# Designing a minibinder against a YdhG-like protein

Our target is a YdhG-like domain-containing protein from Betaproteobacteria.

Target sequence: MQDERIAALLQDISLSSDRLYAIVHAVRRMVLATGDDVTEQVKYGGILFGAPQPFCGVFAYASHVSIEFSHGASLPDEFGLLEGKGKLRRHLKLHGVDDIGTRQLGHYVSLAYASAKP

Starting binder: GLLDKAIEQADGNDDAYFFLRHLKRKLGGNENPSEEEYANAIMDILKTNDPSDVIEVGEAILSFFDEDDEYYEEAKELGELVLKLAKEEKAKQ

Co-folded model of the target and the binder:
């Protein structure tokens, strides 16, 4: 059910942009590798990851991929790279696969994952 | 515009936030969509999302603005359209 919806979403992204697909695919693999209890679901054109509560999401937009942290304002922002002005929400914009490393995505995903644990 | 302001109001509501971002993208940056353009985009979202969740989004949109706000009437129209279409889709199930 979700596996089929994930595959359909990834196919749609791939048909529109190889670049955006590569980013989404790499991010998804990283987030799933964070813990064996990580779940995923398709909502509103993106993937929400939970453990089991949602802790981040990946959304392909027209020119970039956004990594969304619903409670990102409460995460330690050691590198000062989190974007957004909301009371709660922060995000990271990725324009290429190399941005995963240079924007420290693994660091922030690990923090968000840890904060979602009961 | 309305969508940008509504997205700002949705900060603490994941479903509303992501719904509105997705809606904005489907409208291609059109700052003045017709009701038909809104309805077509909302129906497309409902093809792959639970209408019960979208009903809650519509209710949230109706709560975002006070009657004094310049966006109140536009938000009311949008929220009512979202509710109407989501309830119709749920009734088909």
């Amino acid at each position: 059910m979700q596996d089929e919806r994930i595959a359909a979403l990834l196919q749609d992204i791939s048909l529109s942009s190889d670049r955006l697909y590569a980013i989404v695919h790499a991010v998804r693999r990283m987030v799933l590798a964070t813990g064996d209890d990580v779940t995923e679901q398709v909502k509103y054109g993106g993937i929400l990851f939970g453990a089991p509560q949602p802790f981040c999401g990946v959304f392909a937009y027209a020119s970039h991929v956004s990594i969304e942290f619903s409670h990102g304002a409460s995460l330690p922002d050691e590198f000062g790279l989190l974007e957004g002005k909301g009371k709660l929400r922060r995000h990271l914009k990725l324009h290429g696969v190399d941005d995963i490393g240079t924007r420290q995505l693994g660091h922030y995903v690990s923090l968000a994952y840890a904060s979602a644990k009961p | 515009g309305l969508l940008d302001k509504a997205i700002e109001q949705a900060d603490g509501n994941d479903d509303a936030y992501f719904f509105l971002r997705h809606l904005k993208r489907k409208l291609g940056g059109n700052e003045n969509p017709s009701e038909e353009e809104y309805a077509n985009a909302i129906m497309d979202i409902l093809k792959t999302n639970d209408p019960s969740d979208v009903i809650e989004v519509g209710e949230a949109i109706l709560s975002f603005f006070d009657e004094d706000d310049e966006y109140y009437e536009e938000a009311k129209e949008l929220g009512e359209l979202v509710l109407k279409l989501a309830k119709e889709e749920k009734a088909k199930q």

The structures and outcomes here are all computed, not measured, and each design is judged on its predicted interface.

1. We begin with N49F, and predicted binding is much weaker. In the starting binder, the loop residue Asn49 lies against the target's Tyr44 and hydrogen-bonds to its backbone. Phenylalanine is bulkier and has no polar group to offer, which may be the trouble, but the calculation cannot place this candidate reliably.

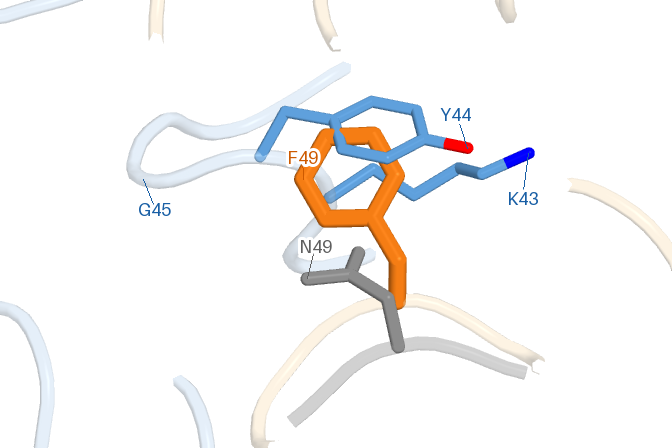
N49F overlaid on the earlier pose near target Lys43, Tyr44 and Gly45, with the old side chain gray, the new one orange and target residues blue. Throughout, dashed lines are the polar contacts of just the one model drawn; a bond that most other predictions lack is treated as absent in the text.

2. Next comes D11R+R21M, which ranks far worse. The binder's loop residue Asp11 hydrogen-bonds to the target backbone at Lys87, Leu88 and Arg89, whereas arginine only grazes Arg89. On binder helix 2, Met21 keeps Arg21's contact with target Tyr61 but cannot form its salt bridge to Glu68. Binder His22 and Thr48 also lose hydrogen bonds. Either mutation could be responsible.

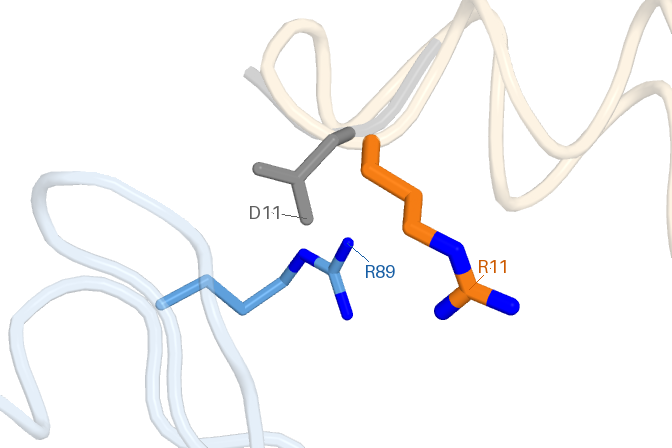
D11R beside target Arg89, with the old binder overlaid on the new pose.

3. With D15E+S63H, predicted binding is improved. On helix 2, Glu15 retains the aspartate's salt bridge to target Lys43 and its contact with Tyr44, and adds a hydrogen bond to that tyrosine, plausibly through its longer reach. Position 63, on helix 4, has no lasting target contact before or after. We cannot separate the two effects, and both mutations enter the working design.

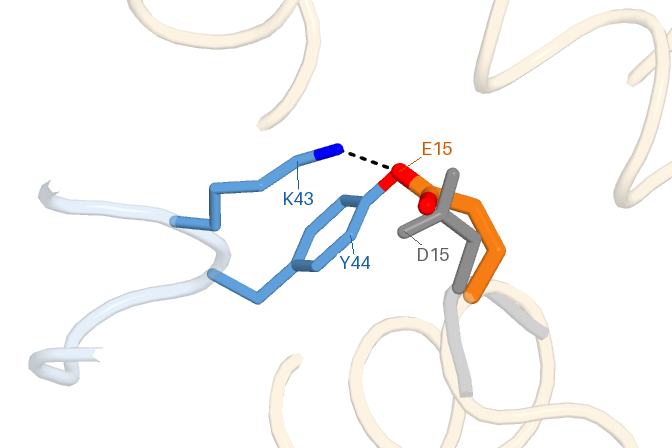
D15E with target Lys43 and Tyr44.

4. The calculation strongly disfavors R21A+N49A. In the working design, Arg21 rests against target Tyr61, while Asn49 touches Tyr44 and bonds to its backbone. The alanines hardly reach either tyrosine. Trimming the side chains probably removes useful contact, though we cannot say which loss matters more.

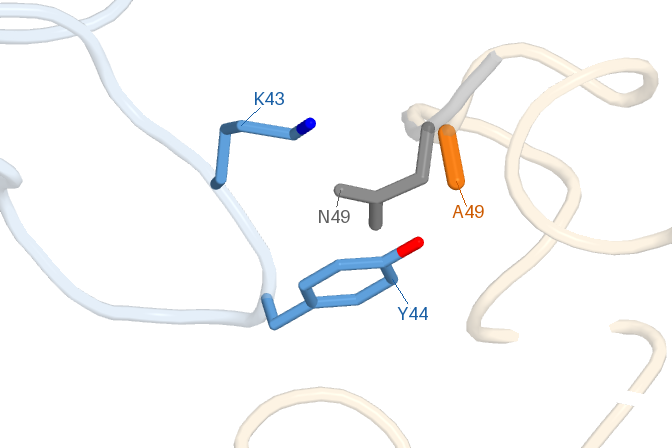
N49A with target Lys43 and Tyr44.

5. Now we try F18Y+M43R, and it ranks better. Phe18, on binder helix 2, nestles among the target's Tyr44, Leu48, Phe59 and Glu68. Tyrosine preserves that fit and gains a hydrogen bond to target Arg89, so a ring with a polar tip seems to suit this partly greasy, partly charged site. Binder position 43, on helix 3, stays clear of the target, but may still contribute. We carry both forward.

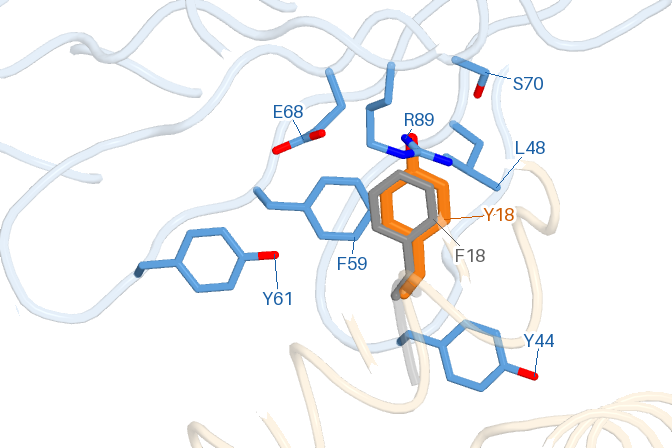
F18Y among target Tyr44, Leu48, Phe59, Glu68 and Arg89.

6. For D14W+Y17Q, both on helix 2, predicted binding is reduced. Asp14 has a hydrogen bond to target Ser70 and a salt bridge to Arg89. Tryptophan trades these for broad contact with Leu48, Pro54 to Cys56, and Glu68 to Ser70. Gln17 still touches Arg89 but lacks Tyr17's hydrogen bond to Glu68. Binder Tyr18 picks up a bond to Glu68 while leaving Leu48, and binder Arg21 loses Tyr61 and Glu68, ending up near the like-charged Arg89. The extra surface apparently does not repay the disruption.

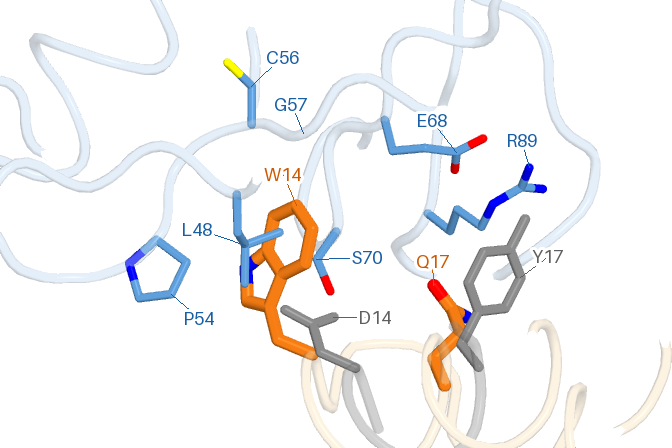
D14W+Y17Q near target Leu48, Pro54, Cys56, Glu68, Ser70 and Arg89.

7. R21F on its own is expected to hurt badly. Phenylalanine still lies against target Tyr61, but the salt bridge to Glu68 is gone, as is binder Tyr17's packing on that glutamate. This suggests that covering Tyr61 is not enough, and that arginine's charge or flexible reach matters too.

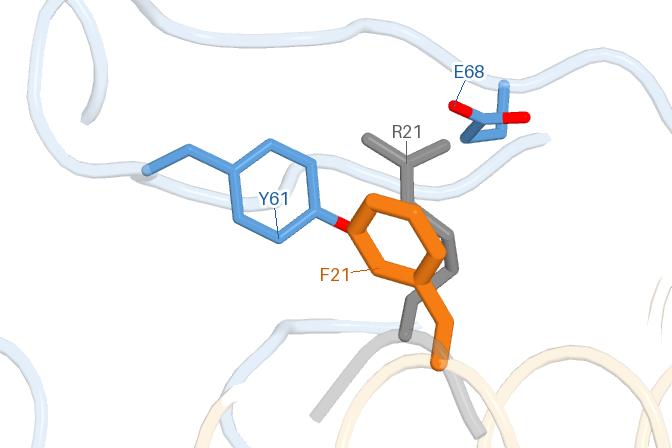
R21F with target Tyr61 and Glu68.

8. The candidate D11V ranks far below the working design. Valine touches target Leu88 but makes none of Asp11's hydrogen bonds to the Lys87 to Arg89 backbone. Binder Tyr17 also loses packing on Glu68, and Thr48 its bond to target Arg5. A carboxylate is well suited to accepting bonds from a loop's backbone amides, and a hydrocarbon seems a poor substitute.

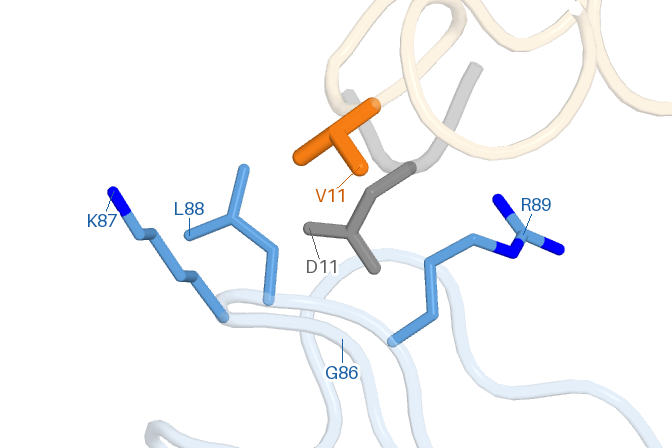
D11V beside the target loop from Gly86 to Arg89.

9. With Y18T, predicted binding is much weaker. Threonine still meets target Tyr44 and Phe59, but loses Leu48, Glu68 and the hydrogen bond to Arg89. Binder Tyr17 and Arg25 give up contacts too. Threonine does have a hydroxyl, but presumably on too short a side chain to span the site.

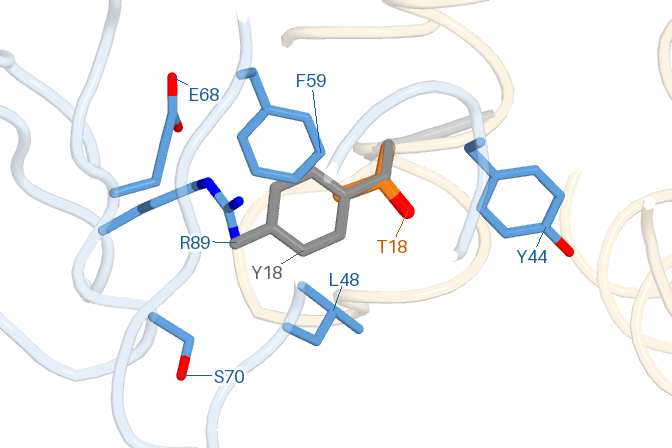
Y18T among target Tyr44, Leu48, Phe59, Glu68 and Arg89.

10. The calculation favors R25F. Arg25, farther along helix 2, touches target Tyr61 and hydrogen-bonds to the backbone of Ala60. Phenylalanine gives up that bond and settles against both Tyr61 and Ala62. A flat, nonpolar ring probably suits this patch better than a flexible charged chain. Phe25 joins the working design.

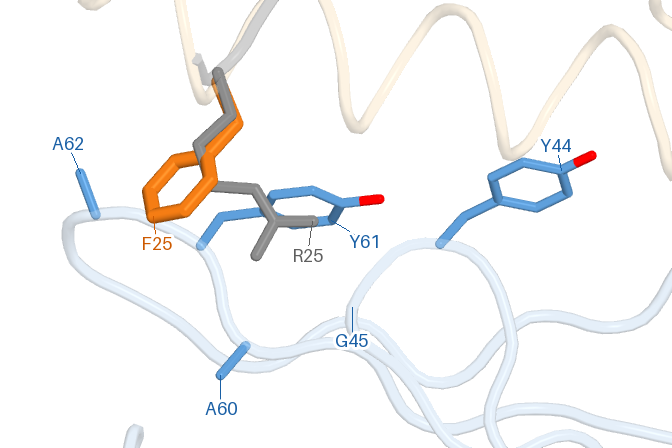
R25F with target Ala60, Tyr61 and Ala62.

11. Next is I45Y, and predicted binding is sharply reduced. Ile45, on binder helix 3, sits against target Tyr44; the new tyrosine scarcely meets it, and the whole binder shifts. Binder Asp14 now touches Tyr44 and Phe25 reaches His64, but Asp14 loses Ser70, Glu15 loses its salt bridge to Lys43, and Tyr18 leaves Leu48. The ring may simply be too large for the space.

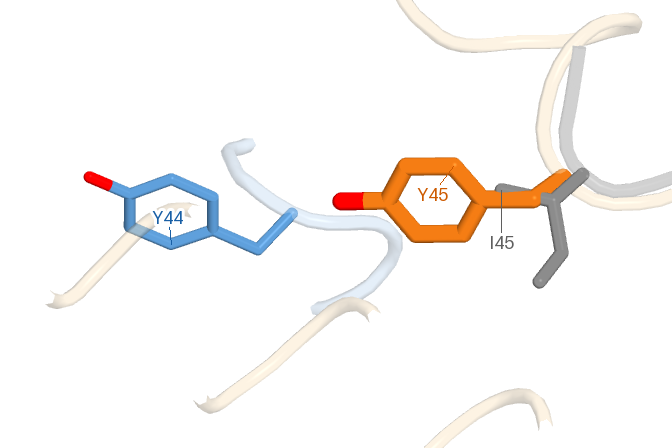
I45Y beside target Tyr44, with the old binder overlaid on the new pose.

12. F19V+D53Q ranks far worse. In the working design, Phe19 on helix 2 leans on target Tyr44, and Asp53 on helix 4 forms a salt bridge with Lys43. The mutations remove a ring and a charge, and either could matter. No trustworthy pose emerges, so the new contacts are unknown.

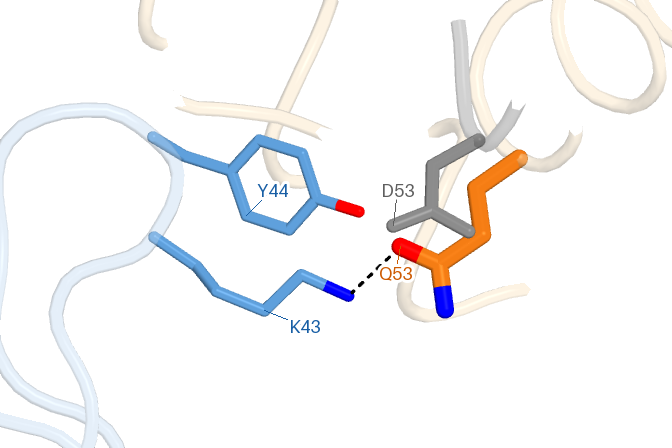
D53Q with target Lys43 and Tyr44.

13. Y18A is expected to hurt a great deal. Like threonine, alanine keeps target Tyr44 and Phe59 but falls short of Leu48, Glu68 and Arg89. Binder Glu15 also leaves Tyr44 and lies against Lys43. Both small replacements point toward a need for a large ring here.

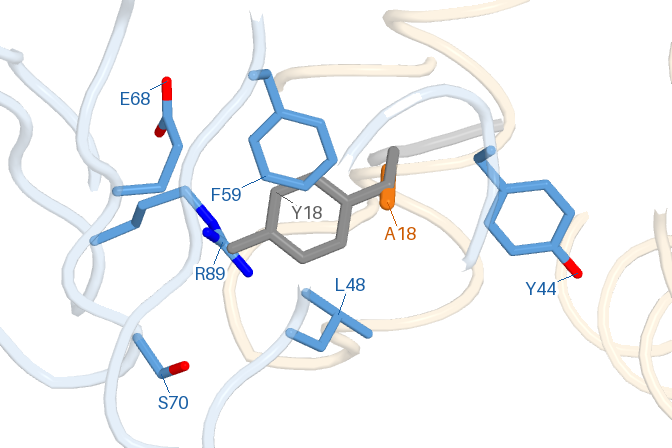
Y18A among target Tyr44, Leu48, Phe59, Glu68 and Arg89.

14. Y17K+T48I is strongly disfavored by the calculation. Tyr17 touches target Glu68 and Arg89 and hydrogen-bonds to the glutamate, while Thr48, on helix 3, bonds through its own backbone to target Arg5. Lysine might attract Glu68 yet repel Arg89. That remains a guess, since the modelled placement is too uncertain to explain the result.

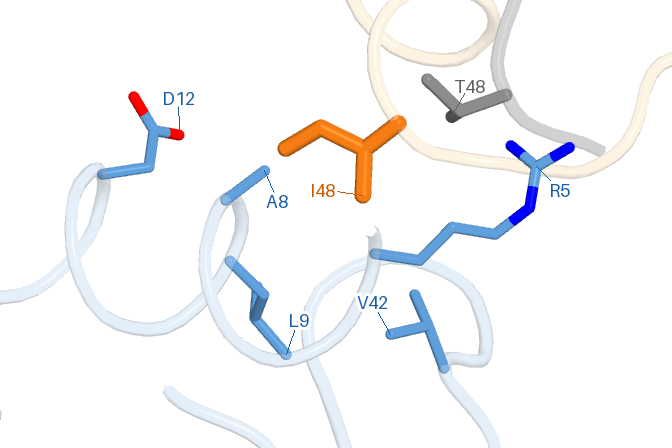
T48I near target Arg5, Ala8, Leu9, Asp12 and Val42.

15. With Y17W+F19L, predicted binding is weaker. Trp17 keeps target Arg89 but loses Glu68, while Leu19 still touches Tyr44. Binder Tyr18 gains packing on Arg89, but Glu15 loses packing on Tyr44 and Arg21 loses its salt bridge. As with Gln17, a loosened hold on Glu68 is a plausible cause, though neither position 17 mutation is tested alone.

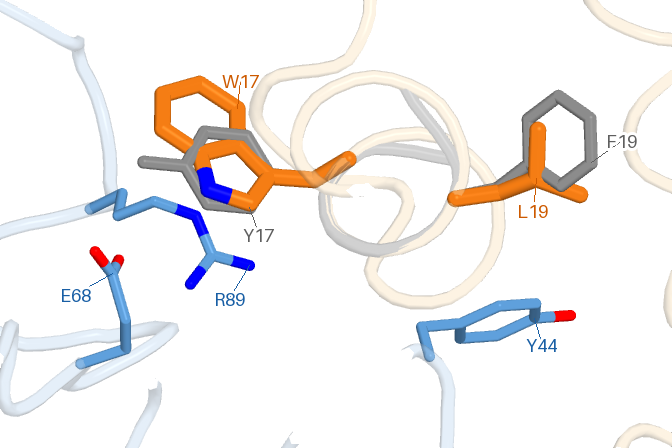
Y17W+F19L with target Tyr44, Glu68 and Arg89.

16. For E15D+H63D, predicted binding is essentially unchanged, and we keep the working design. Asp15 holds the salt bridge to target Lys43 and still touches Tyr44, but without the hydrogen bond. Binder position 63 again makes no sustained contact. That hydrogen bond may therefore be worth less than the third candidate suggested, unless Asp63 somehow compensates.

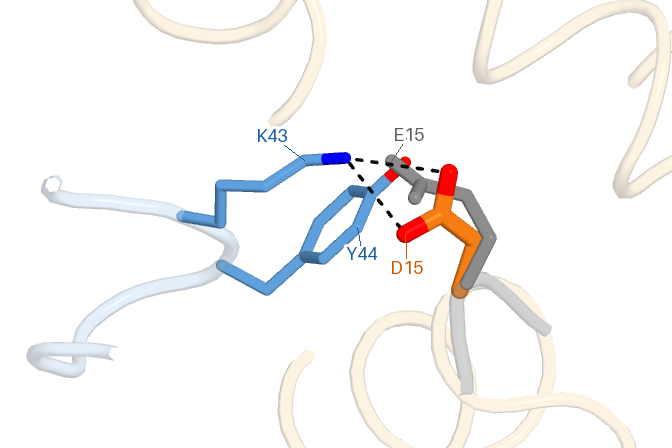
E15D with target Lys43 and Tyr44.

17. D11I+F25D ranks far worse. Ile11 bonds to target Arg89 only through its own backbone, giving up the aspartate's grip on the loop. Asp25 still touches target Tyr61 and swaps packing on Ala62 for a hydrogen bond to its backbone. Binder Tyr17 and His22 lose hydrogen bonds as well. The result echoes D11V, though losing Phe25 may add to the cost.

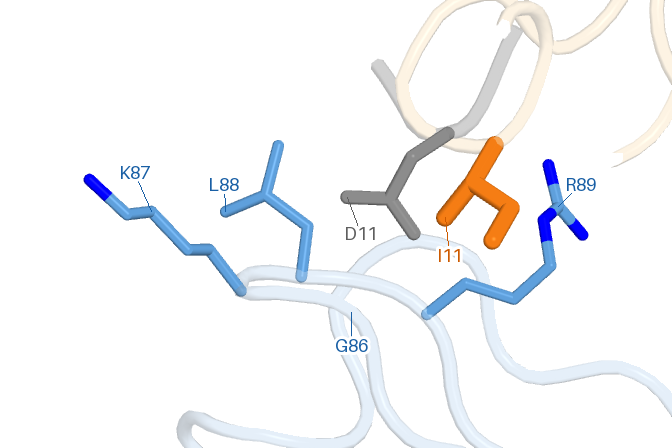
D11I beside the target loop from Gly86 to Arg89.

Our best design therefore carries D15E+F18Y+R25F+M43R+S63H. It ranks far better than the starting binder, and its interface is predicted with confidence.

Final binder: GLLDKAIEQADGNDEAYYFLRHLKFKLGGNENPSEEEYANAIRDILKTNDPSDVIEVGEAILHFFDEDDEYYEEAKELGELVLKLAKEEKAKQ

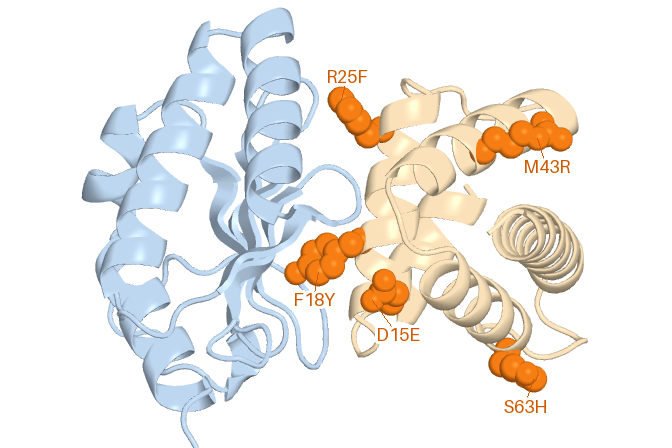
The final complex, with the target pale blue, the binder pale orange and side chains that differ from the start as orange spheres.

So what does this target want? The predictions favor a binder that lays helix 2 across the target's Tyr44, Phe59 and Tyr61, with aromatic rings at binder positions 18 and 25. Phe25's benefit is shown in isolation. For position 18, the evidence for a large ring is firmer than the evidence for tyrosine over phenylalanine.

Around those rings, the calculations favor well-placed polar groups. Binder Asp11 holds the target's Lys87 to Arg89 backbone, and Arg21 pairs with Glu68 while covering Tyr61. Either acid at position 15 appears able to meet Lys43. Asp14, Tyr17 and Asp53 also look worth keeping, though each is changed only alongside another mutation.

The target's Tyr44 is enclosed by binder Phe19, His22, Ile45 and Asn49, and here the predictions favor leaving the fit alone. They argue against bulky rings at 45 or 49, small side chains at 18, and nonpolar replacements for Asp11 or Arg21. A ring is expected to help at position 25 and hurt at position 21, although both touch the same target tyrosine, so what a side chain gives up deserves as much attention as what it adds.